The target is an immunity protein 63 domain-containing protein from Weeksellaceae, and the sequence used here may be just one domain of it. Its binding site lies mainly on beta strands, where aromatic side chains are interspersed with charged ones.

Target sequence: MNKVFFDYKLDLIEIKKENQLDFTELDIHKLKNMLNGRIYVFFEYDNPKKRNFMLLDTGIIDYLIQFNNVLTYIDKGNSETFTVSRDYYSNSLDYFYSKENDSLKISEVNSALYTIICNYKDFKKNYEKFRKKVLNELVVFYPQLKENNAFKEHFSNFL

Starting binder, a 64-residue miniprotein: DEDDARRARLVAEAEEFKPAFNFDEVDVHINDDGDVYVTIDKKDDDGADVWEFMTFDEFLEEYR

Computed backbone of the complex, before any changes:
């Protein structure tokens, strides 16, 4: 049976620098550049038994927006490749949905050697659980996010 | 809470290996089913970054 699960961590060095900032008035570009860390996506397969994972060195808020955009693009019925372009520590990724098998293919744009294939329904379900968990944790850690207009615009429906 | 305490114990156990094997980072990940995994950031002999992903039991077998 295939399993997809997500986890994250914040970069403690970046967090120490950001602890004194007032998040209330930051625009979306500033929010995307803050709360840097890592997102993990783990994939387990049966028959044959195999494991893969993705590491995304990114602003946590930034990649949550990117995952939301990928899901929205696919859910609207688009079947073309959606590219998430990255400026930071991670390579750009191509997301390709195949309706025939309900499969999601994730590939590094700069490297043809790295490709992950998973079931889209499982990916989406587990991402949505993760998204809710992360957003609730971030609001506990940084209560000012609840008053930030950019944060509310992108995420209020998912809390 | 019981889940937070379990996570803290697993993290502490994994981090005891960090000095002996000179890991840059060791992280513990627990999925919704309660399965426990470890990721390791380390350097190879040439100083290049290496990442590992394994179950907690596999981690103990390899590094204990």

Every structure and outcome below is predicted by computer, and none is measured. Each round mutates the best binder so far, called the parent sequence, and is compared with it. All mutations are in the binder, and target residues are identified as such.

## Round 1

Q: What happens with glutamate in place of Asp27, Asp32 and Asp35?

A: The design ranks lower, so the parent sequence stays. All three longer side chains keep their salt bridges to target lysines. However, position 27, on the first strand, loses its packing against target Lys9 and its hydrogen bond to target Tyr40, while Glu35 lies near the like-charged target Glu44. Preserving charge does not guarantee the same fit.

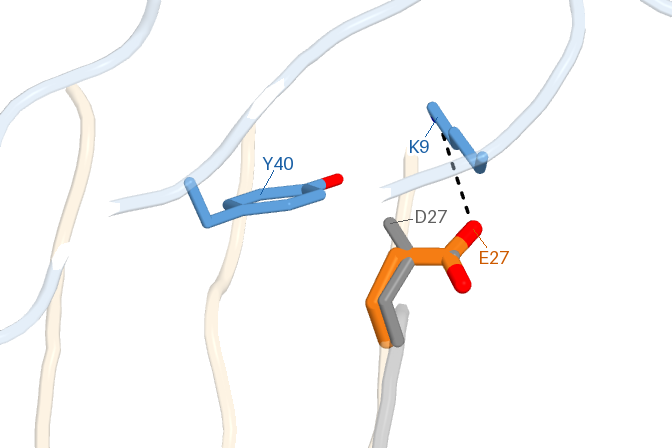
Glutamate in place of Asp27 near target Lys9 and Tyr40, with the old side chain gray, the new one orange and target residues blue. Dashes in these pictures mark polar contacts in a single prediction; the discussion ignores those that don't recur across predictions.

## Round 2

Q: How does the binder fare with serine in place of His29 and glutamine in place of Asp33?

A: It is far less likely to bind, by the model, and has no reliable placement on the target. In the parent sequence, first-strand His29 rests against target Phe5, Tyr40 and Phe42 and hydrogen-bonds to target Asp7, while loop residue Asp33 pairs with target Lys3. Removing either the ring or the charge could be responsible.

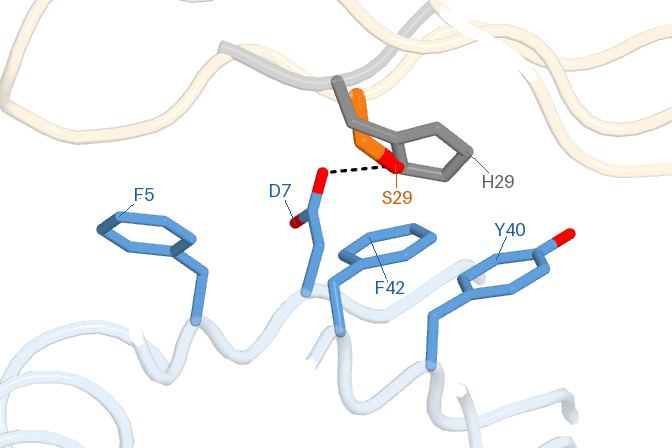
Serine in place of His29, with target Phe5, Asp7, Tyr40 and Phe42.

## Round 3

Q: What about tyrosine in place of both Asn31 and Asp32, with valine in place of Phe53?

A: The design ranks far lower, with no trustworthy bound arrangement. The original Asn31 touches target Phe5, Asp32 pairs with target Lys129, and third-strand Phe53 lies against the target's Phe42, Arg51 and Phe53. The tyrosines may crowd the interface, or valine may leave a gap.

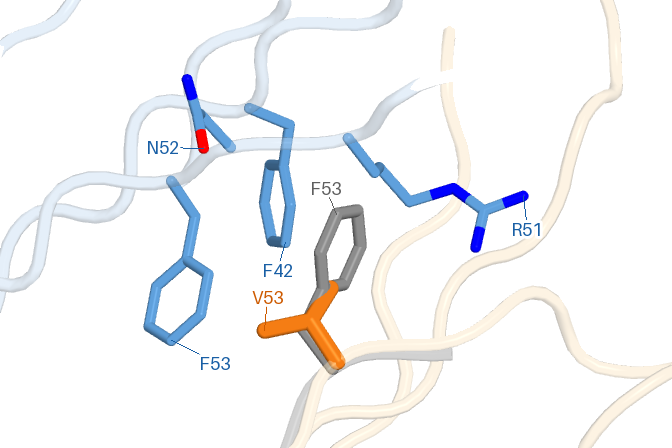
Valine in place of binder Phe53, with target Phe42, Arg51, Asn52 and Phe53.

## Round 4

Q: What does threonine in place of Trp51 do?

A: The modelled interface improves, and this becomes the parent sequence. Both side chains reach target Phe53 and Leu55 from the third strand, so the contacts do not explain the gain. Threonine is branched near the backbone and suits beta strands, which may help.

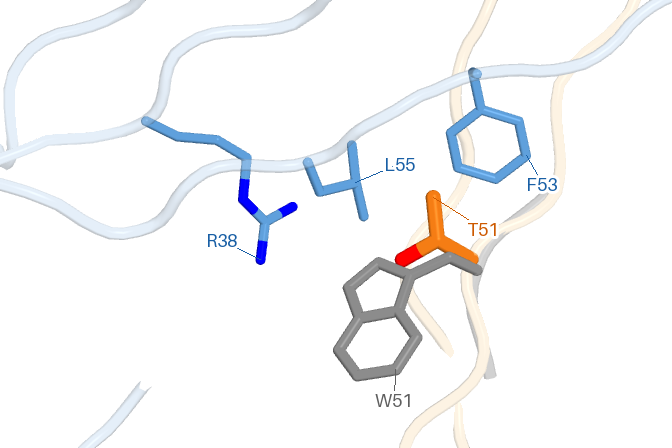
Threonine in place of Trp51, with target Arg38, Phe53 and Leu55.

## Round 5

Q: What is the effect of alanine in place of His29?

A: This is expected to be a much weaker binder, and the model cannot place it with confidence. A methyl group can neither hydrogen-bond to target Asp7 nor cover the neighboring aromatic rings. Losing histidine alone is enough to cause a large drop.

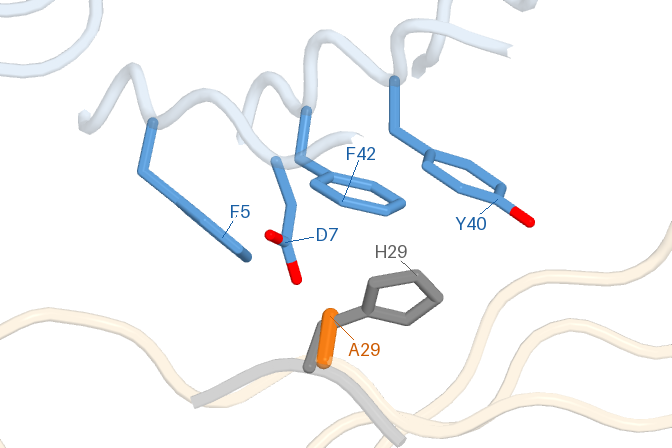
Alanine in place of His29, with target Phe5, Asp7, Tyr40 and Phe42.

## Round 6

Q: And methionine in place of His29?

A: The modelled interface deteriorates sharply. Methionine touches target Phe5, Asp7 and Phe42, but loses the contact with target Tyr40 and the hydrogen bond to target Asp7. Hydrophobic bulk apparently cannot replace a flat, polar ring here.

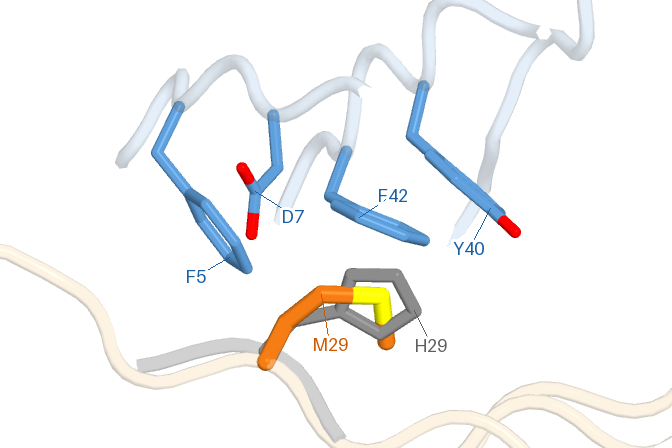
Methionine in place of His29, with target Phe5, Asp7, Tyr40 and Phe42.

## Round 7

Q: What follows from histidine in place of Phe21, phenylalanine in place of Ile30 and asparagine in place of Asp32?

A: The design ranks higher, and all three mutations are carried forward. Loop position 32 trades its salt bridge with target Lys129 for a hydrogen bond to target Asn126. Phe30 only grazes target Phe5, helical position 21 makes no lasting target contact, and Asp35 loses its pairing with target Lys3. No single mutation can be credited.

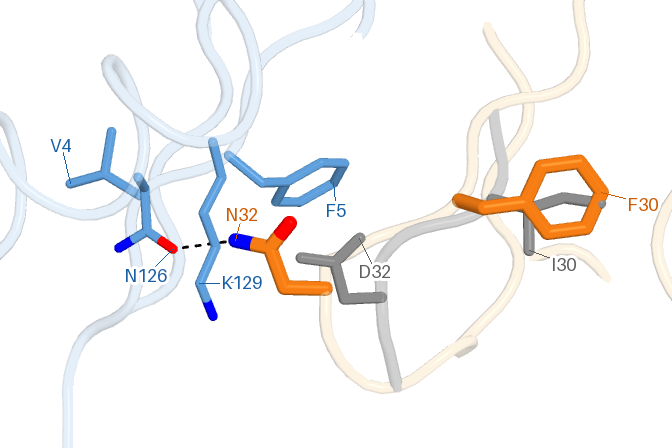
Asparagine in place of Asp32 and phenylalanine in place of Ile30, with target Val4, Phe5, Asn126 and Lys129.

## Round 8

Q: How about aspartate in place of Glu25 and methionine in place of Asp27?

A: This is expected to be a stronger binder and becomes the parent sequence. Glu25 hardly reaches target Lys9, whereas Asp25 forms a salt bridge with it. Met27 gives up position 27's salt bridge and hydrogen bond, and packs against target Lys9 and Tyr40. The pair may divide the work, one meeting the lysine's charge and the other its hydrocarbon stem. Meanwhile Asp35 comes near the like-charged target Glu44.

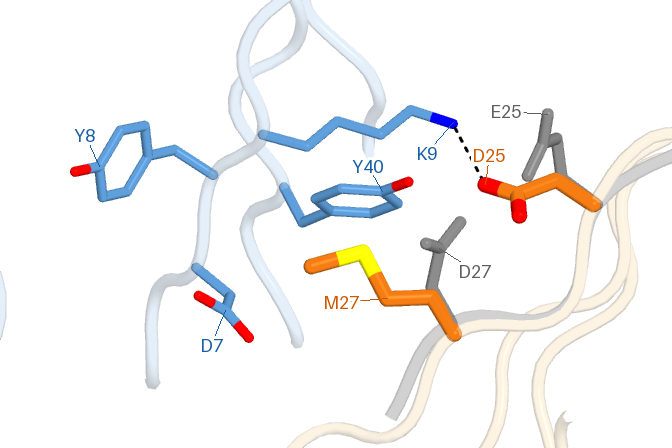
Methionine in place of Asp27 and aspartate in place of Glu25, with target Asp7, Tyr8, Lys9 and Tyr40.

## Round 9

Q: What comes of proline in place of Asp49?

A: The ranking is essentially unchanged, and the mutation is not kept. Neither residue makes lasting target contact from this third-strand position. Binder Phe53 gains contact with target Phe5 and Asp35 is no longer close to target Glu44, without clear benefit.

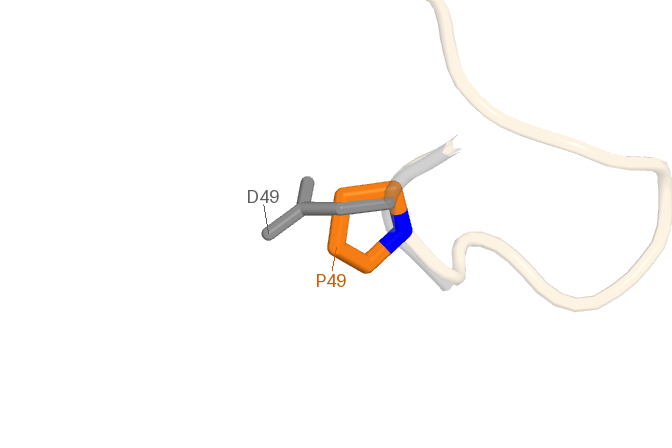
Proline in place of Asp49, with no target residue close enough to draw.

## Round 10

Q: What happens with alanine in place of Pro19 and Arg64, plus histidine in place of Tyr37?

A: The design is less likely to bind, by the model. On the second strand, His37 keeps tyrosine's contact with target Phe5 and hydrogen bond to target Glu44, but misses target Arg51. Hydrogen bonds from Asn31 to target Glu44 and Asn32 to target Asn126 also disappear. The smaller ring is a plausible cause, though the alanines, which make no steady target contact, could affect the fold.

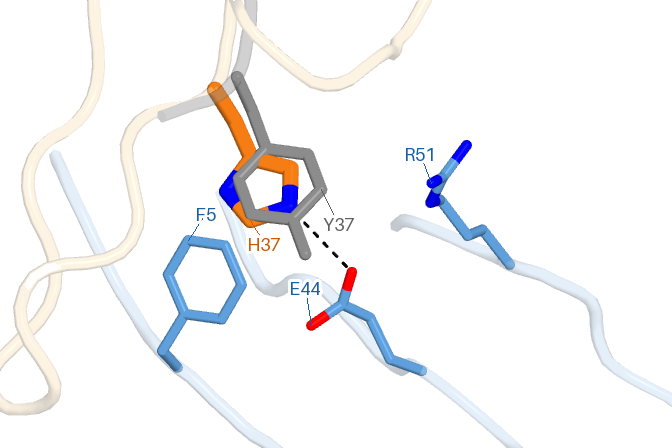
Histidine in place of Tyr37, with target Phe5, Glu44 and Arg51.

## Round 11

Q: How does arginine in place of Phe30 compare?

A: It ranks lower. Both residues merely brush target Phe5, so the contacts offer little explanation. A hydrophobic side chain here may support the binder's own fold.

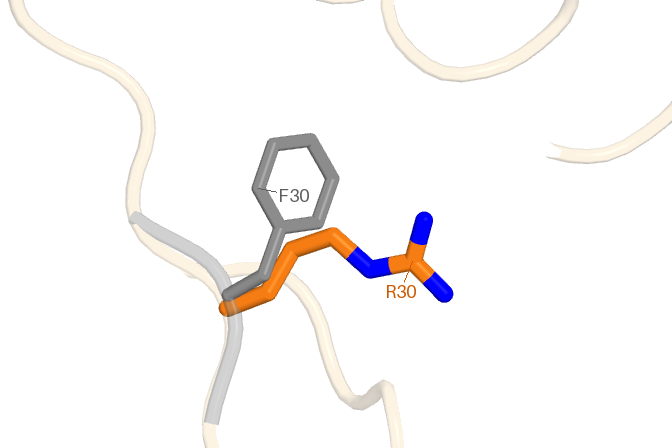
Arginine in place of Phe30, with no target residue close enough to draw.

## Round 12

Q: What about asparagine in place of Asp33, serine in place of Asp41 and tryptophan in place of Thr51?

A: The modelled interface deteriorates. Asn33 loses the salt bridge to target Lys3, and second-strand Ser41 loses those to target Lys9 and Arg38. Trp51 and Asp25 gain contacts with target Arg38, evidently without compensating. The missing charges may matter, but tryptophan also reverses the favorable mutation of round 4.

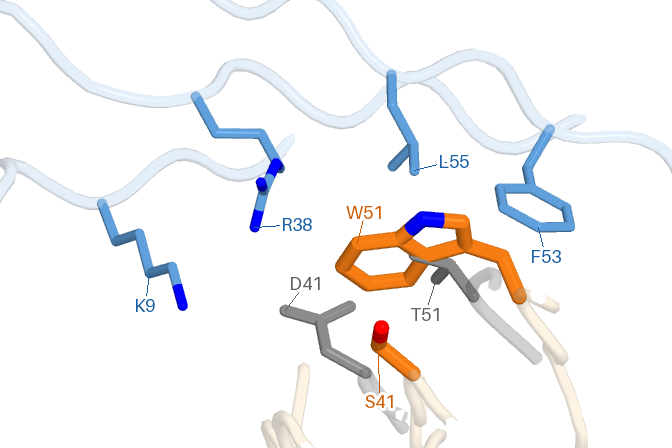
Tryptophan in place of Thr51 and serine in place of Asp41, with target Lys9, Arg38, Phe53 and Leu55.

## Round 13

Q: What results from serine in place of Asp1 and isoleucine in place of Glu13?

A: The design ranks about level, and the parent sequence stays. These positions, at the chain's start and in the first helix, make no steady target contact before or after, which probably explains the tolerance.

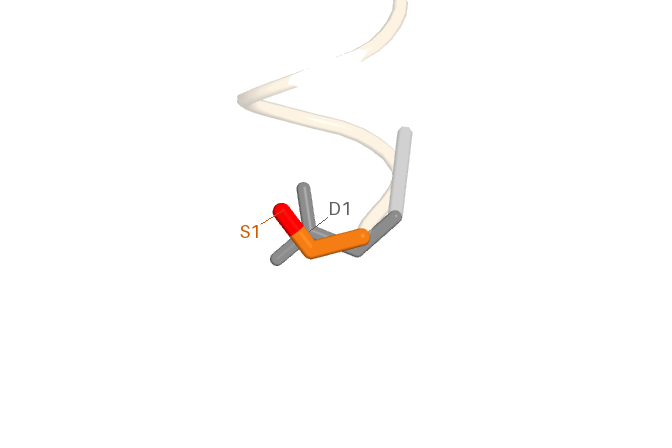
Serine in place of Asp1, with no target residue close enough to draw.

## Round 14

Q: What does glycine in place of Asn31 do?

A: It yields what is expected to be a weaker binder. Asn31 packs against target Phe5 and hydrogen-bonds to target Glu44, whereas glycine loses that bond and scarcely touches the ring. Target Lys3 also switches partners from Asp33 to Asp35. Added backbone flexibility may loosen the strand.

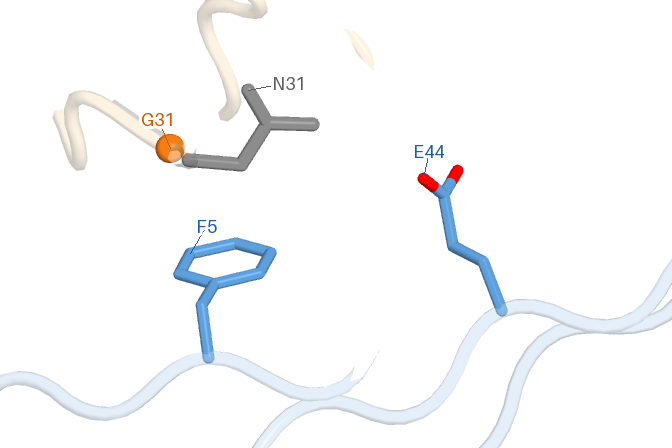
Glycine in place of Asn31, with target Phe5 and Glu44.

## Round 15

Q: How does the binder fare with alanine in place of Val28, lysine in place of Asn31 and arginine in place of Glu58?

A: It is far less likely to bind, by the model, which finds no dependable placement. Val28 only skims target Asp7, but Asn31 contacts target Phe5 and Glu44, and Glu58, in the second helix, pairs with target Arg51. Reversing that charge could cause repulsion, and lysine may be too long at position 31.

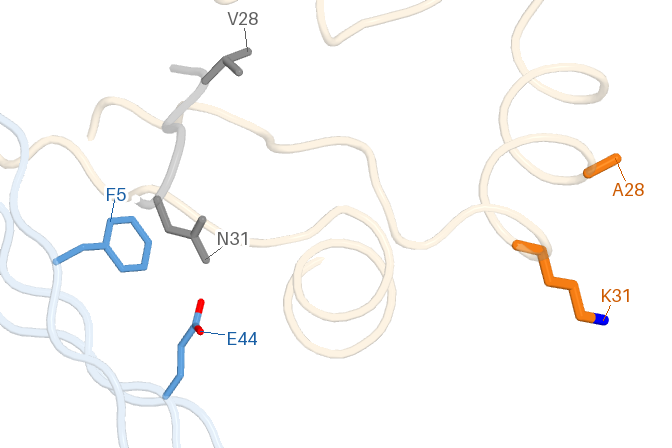
Lysine in place of Asn31 and alanine in place of Val28, laid onto the parent sequence's pose, with target Phe5 and Glu44.

## Round 16

Q: What is the result of valine in place of His29?

A: The design ranks far lower. Valine touches target Phe5, Asp7 and Phe42 but, like methionine, lacks the hydrogen bond to target Asp7 and the contact with target Tyr40. Met27 also loses target Lys9, and Thr51 loses target Leu55, suggesting that histidine helps align the wider interface.

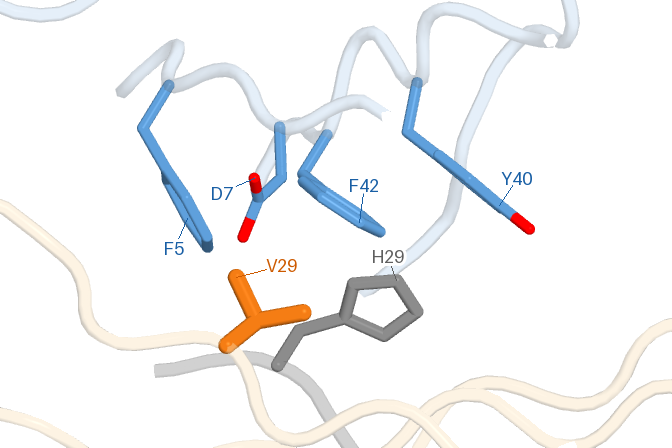
Valine in place of His29, with target Phe5, Asp7, Tyr40 and Phe42.

## Round 17

Q: What follows from aspartate in place of Tyr37 and isoleucine in place of Phe53?

A: The modelled interface deteriorates greatly. Asp37 loses tyrosine's contacts with target Phe5 and Glu44. It forms a salt bridge with target Arg51, as does Asp35, while Glu58 loses its own. Ile53 keeps most of phenylalanine's partners but misses target Asn52. New charge pairs seem a poor exchange for two aromatic rings, though the mutations cannot be separated.

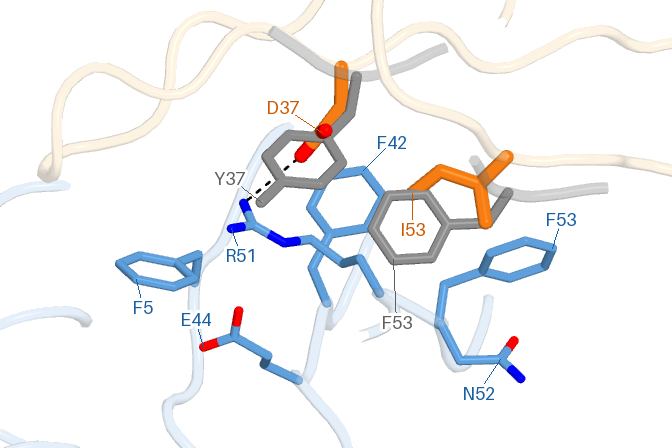
Isoleucine in place of binder Phe53 and aspartate in place of Tyr37, with target Phe5, Phe42, Glu44, Arg51, Asn52 and Phe53.

## Round 18

Q: How about histidine in place of Asn31?

A: This is expected to be a weaker binder. Histidine still rests against target Phe5 but makes no hydrogen bond to target Glu44, and neighboring Asn32 loses its bond to target Asn126. Since glycine also ranks lower, asparagine's particular size and polar geometry seem to matter.

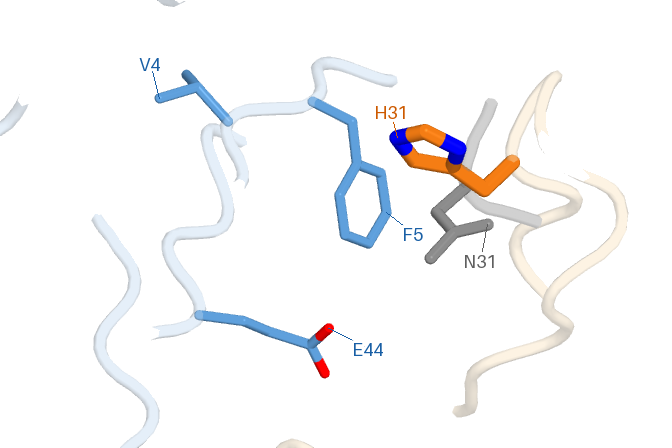
Histidine in place of Asn31, with target Val4, Phe5 and Glu44.

## Round 19

Q: What happens with alanine in place of Asp25, aspartate in place of Asn32 and threonine in place of Asp41?

A: The design ranks much lower. Ala25 and Thr41 give up the salt bridges to target Lys9, and Thr41 also the one to target Arg38. Asp32 loses the hydrogen bond to target Asn126 and only grazes target Lys129. Stripping acidic partners from the basic patch probably contributes, though no mutation is isolated.

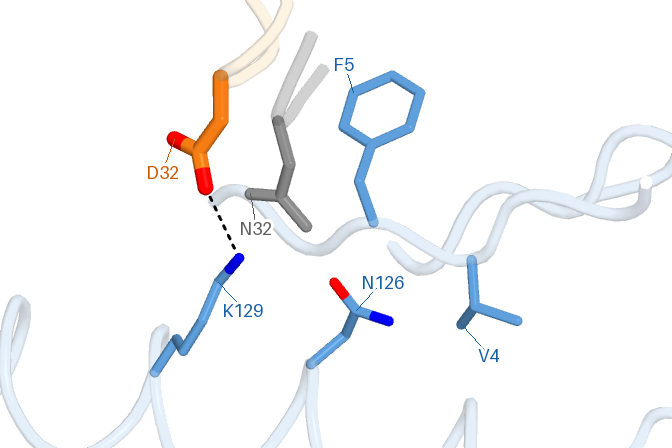
Aspartate in place of Asn32, with target Val4, Phe5, Asn126 and Lys129.

## What the predictions favor

The best design comes from round 8 and carries His21, Asp25, Met27, Phe30, Asn32 and Thr51. It ranks far above the starting binder, and its interface is predicted with confidence.

Final sequence: DEDDARRARLVAEAEEFKPAHNFDDVMVHFNNDGDVYVTIDKKDDDGADVTEFMTFDEFLEEYR

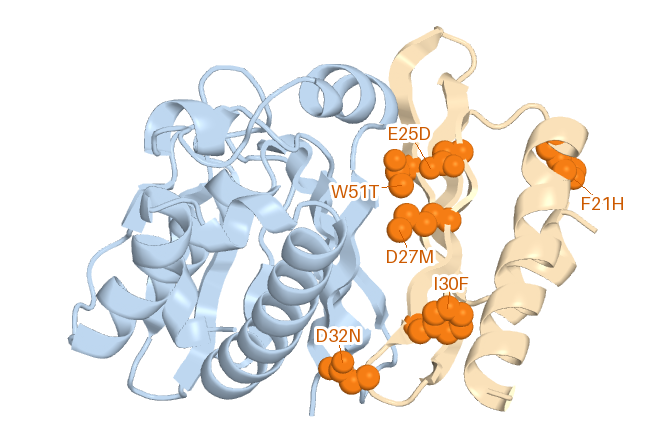
The final complex, with the target pale blue, the binder pale orange and side chains that differ from the start as orange spheres.

The predictions most clearly favor histidine at binder position 29, hydrogen-bonded to target Asp7 and packed against target Tyr40 and Phe42. Position 31 suits asparagine, which meets target Phe5 and Glu44. Position 51 does better with threonine than tryptophan, and position 30 with phenylalanine than arginine.

Other preferences rest on combined mutations and are less certain. They point to aromatic rings at binder positions 37 and 53, methionine at 27 against target Lys9 and Tyr40, and asparagine at 32 beside target Asn126. They also favor acids facing the target's basic residues: Asp25 and Asp41 for target Lys9, Asp41 for target Arg38, Asp33 for target Lys3, and Glu58 for target Arg51.

By these predictions, avoid small or purely hydrophobic replacements for His29, glycine or bulkier residues at position 31, shrinking the aromatic side chains at 37 and 53, and removing or reversing the charges that meet the target's lysines and arginines without supplying another partner.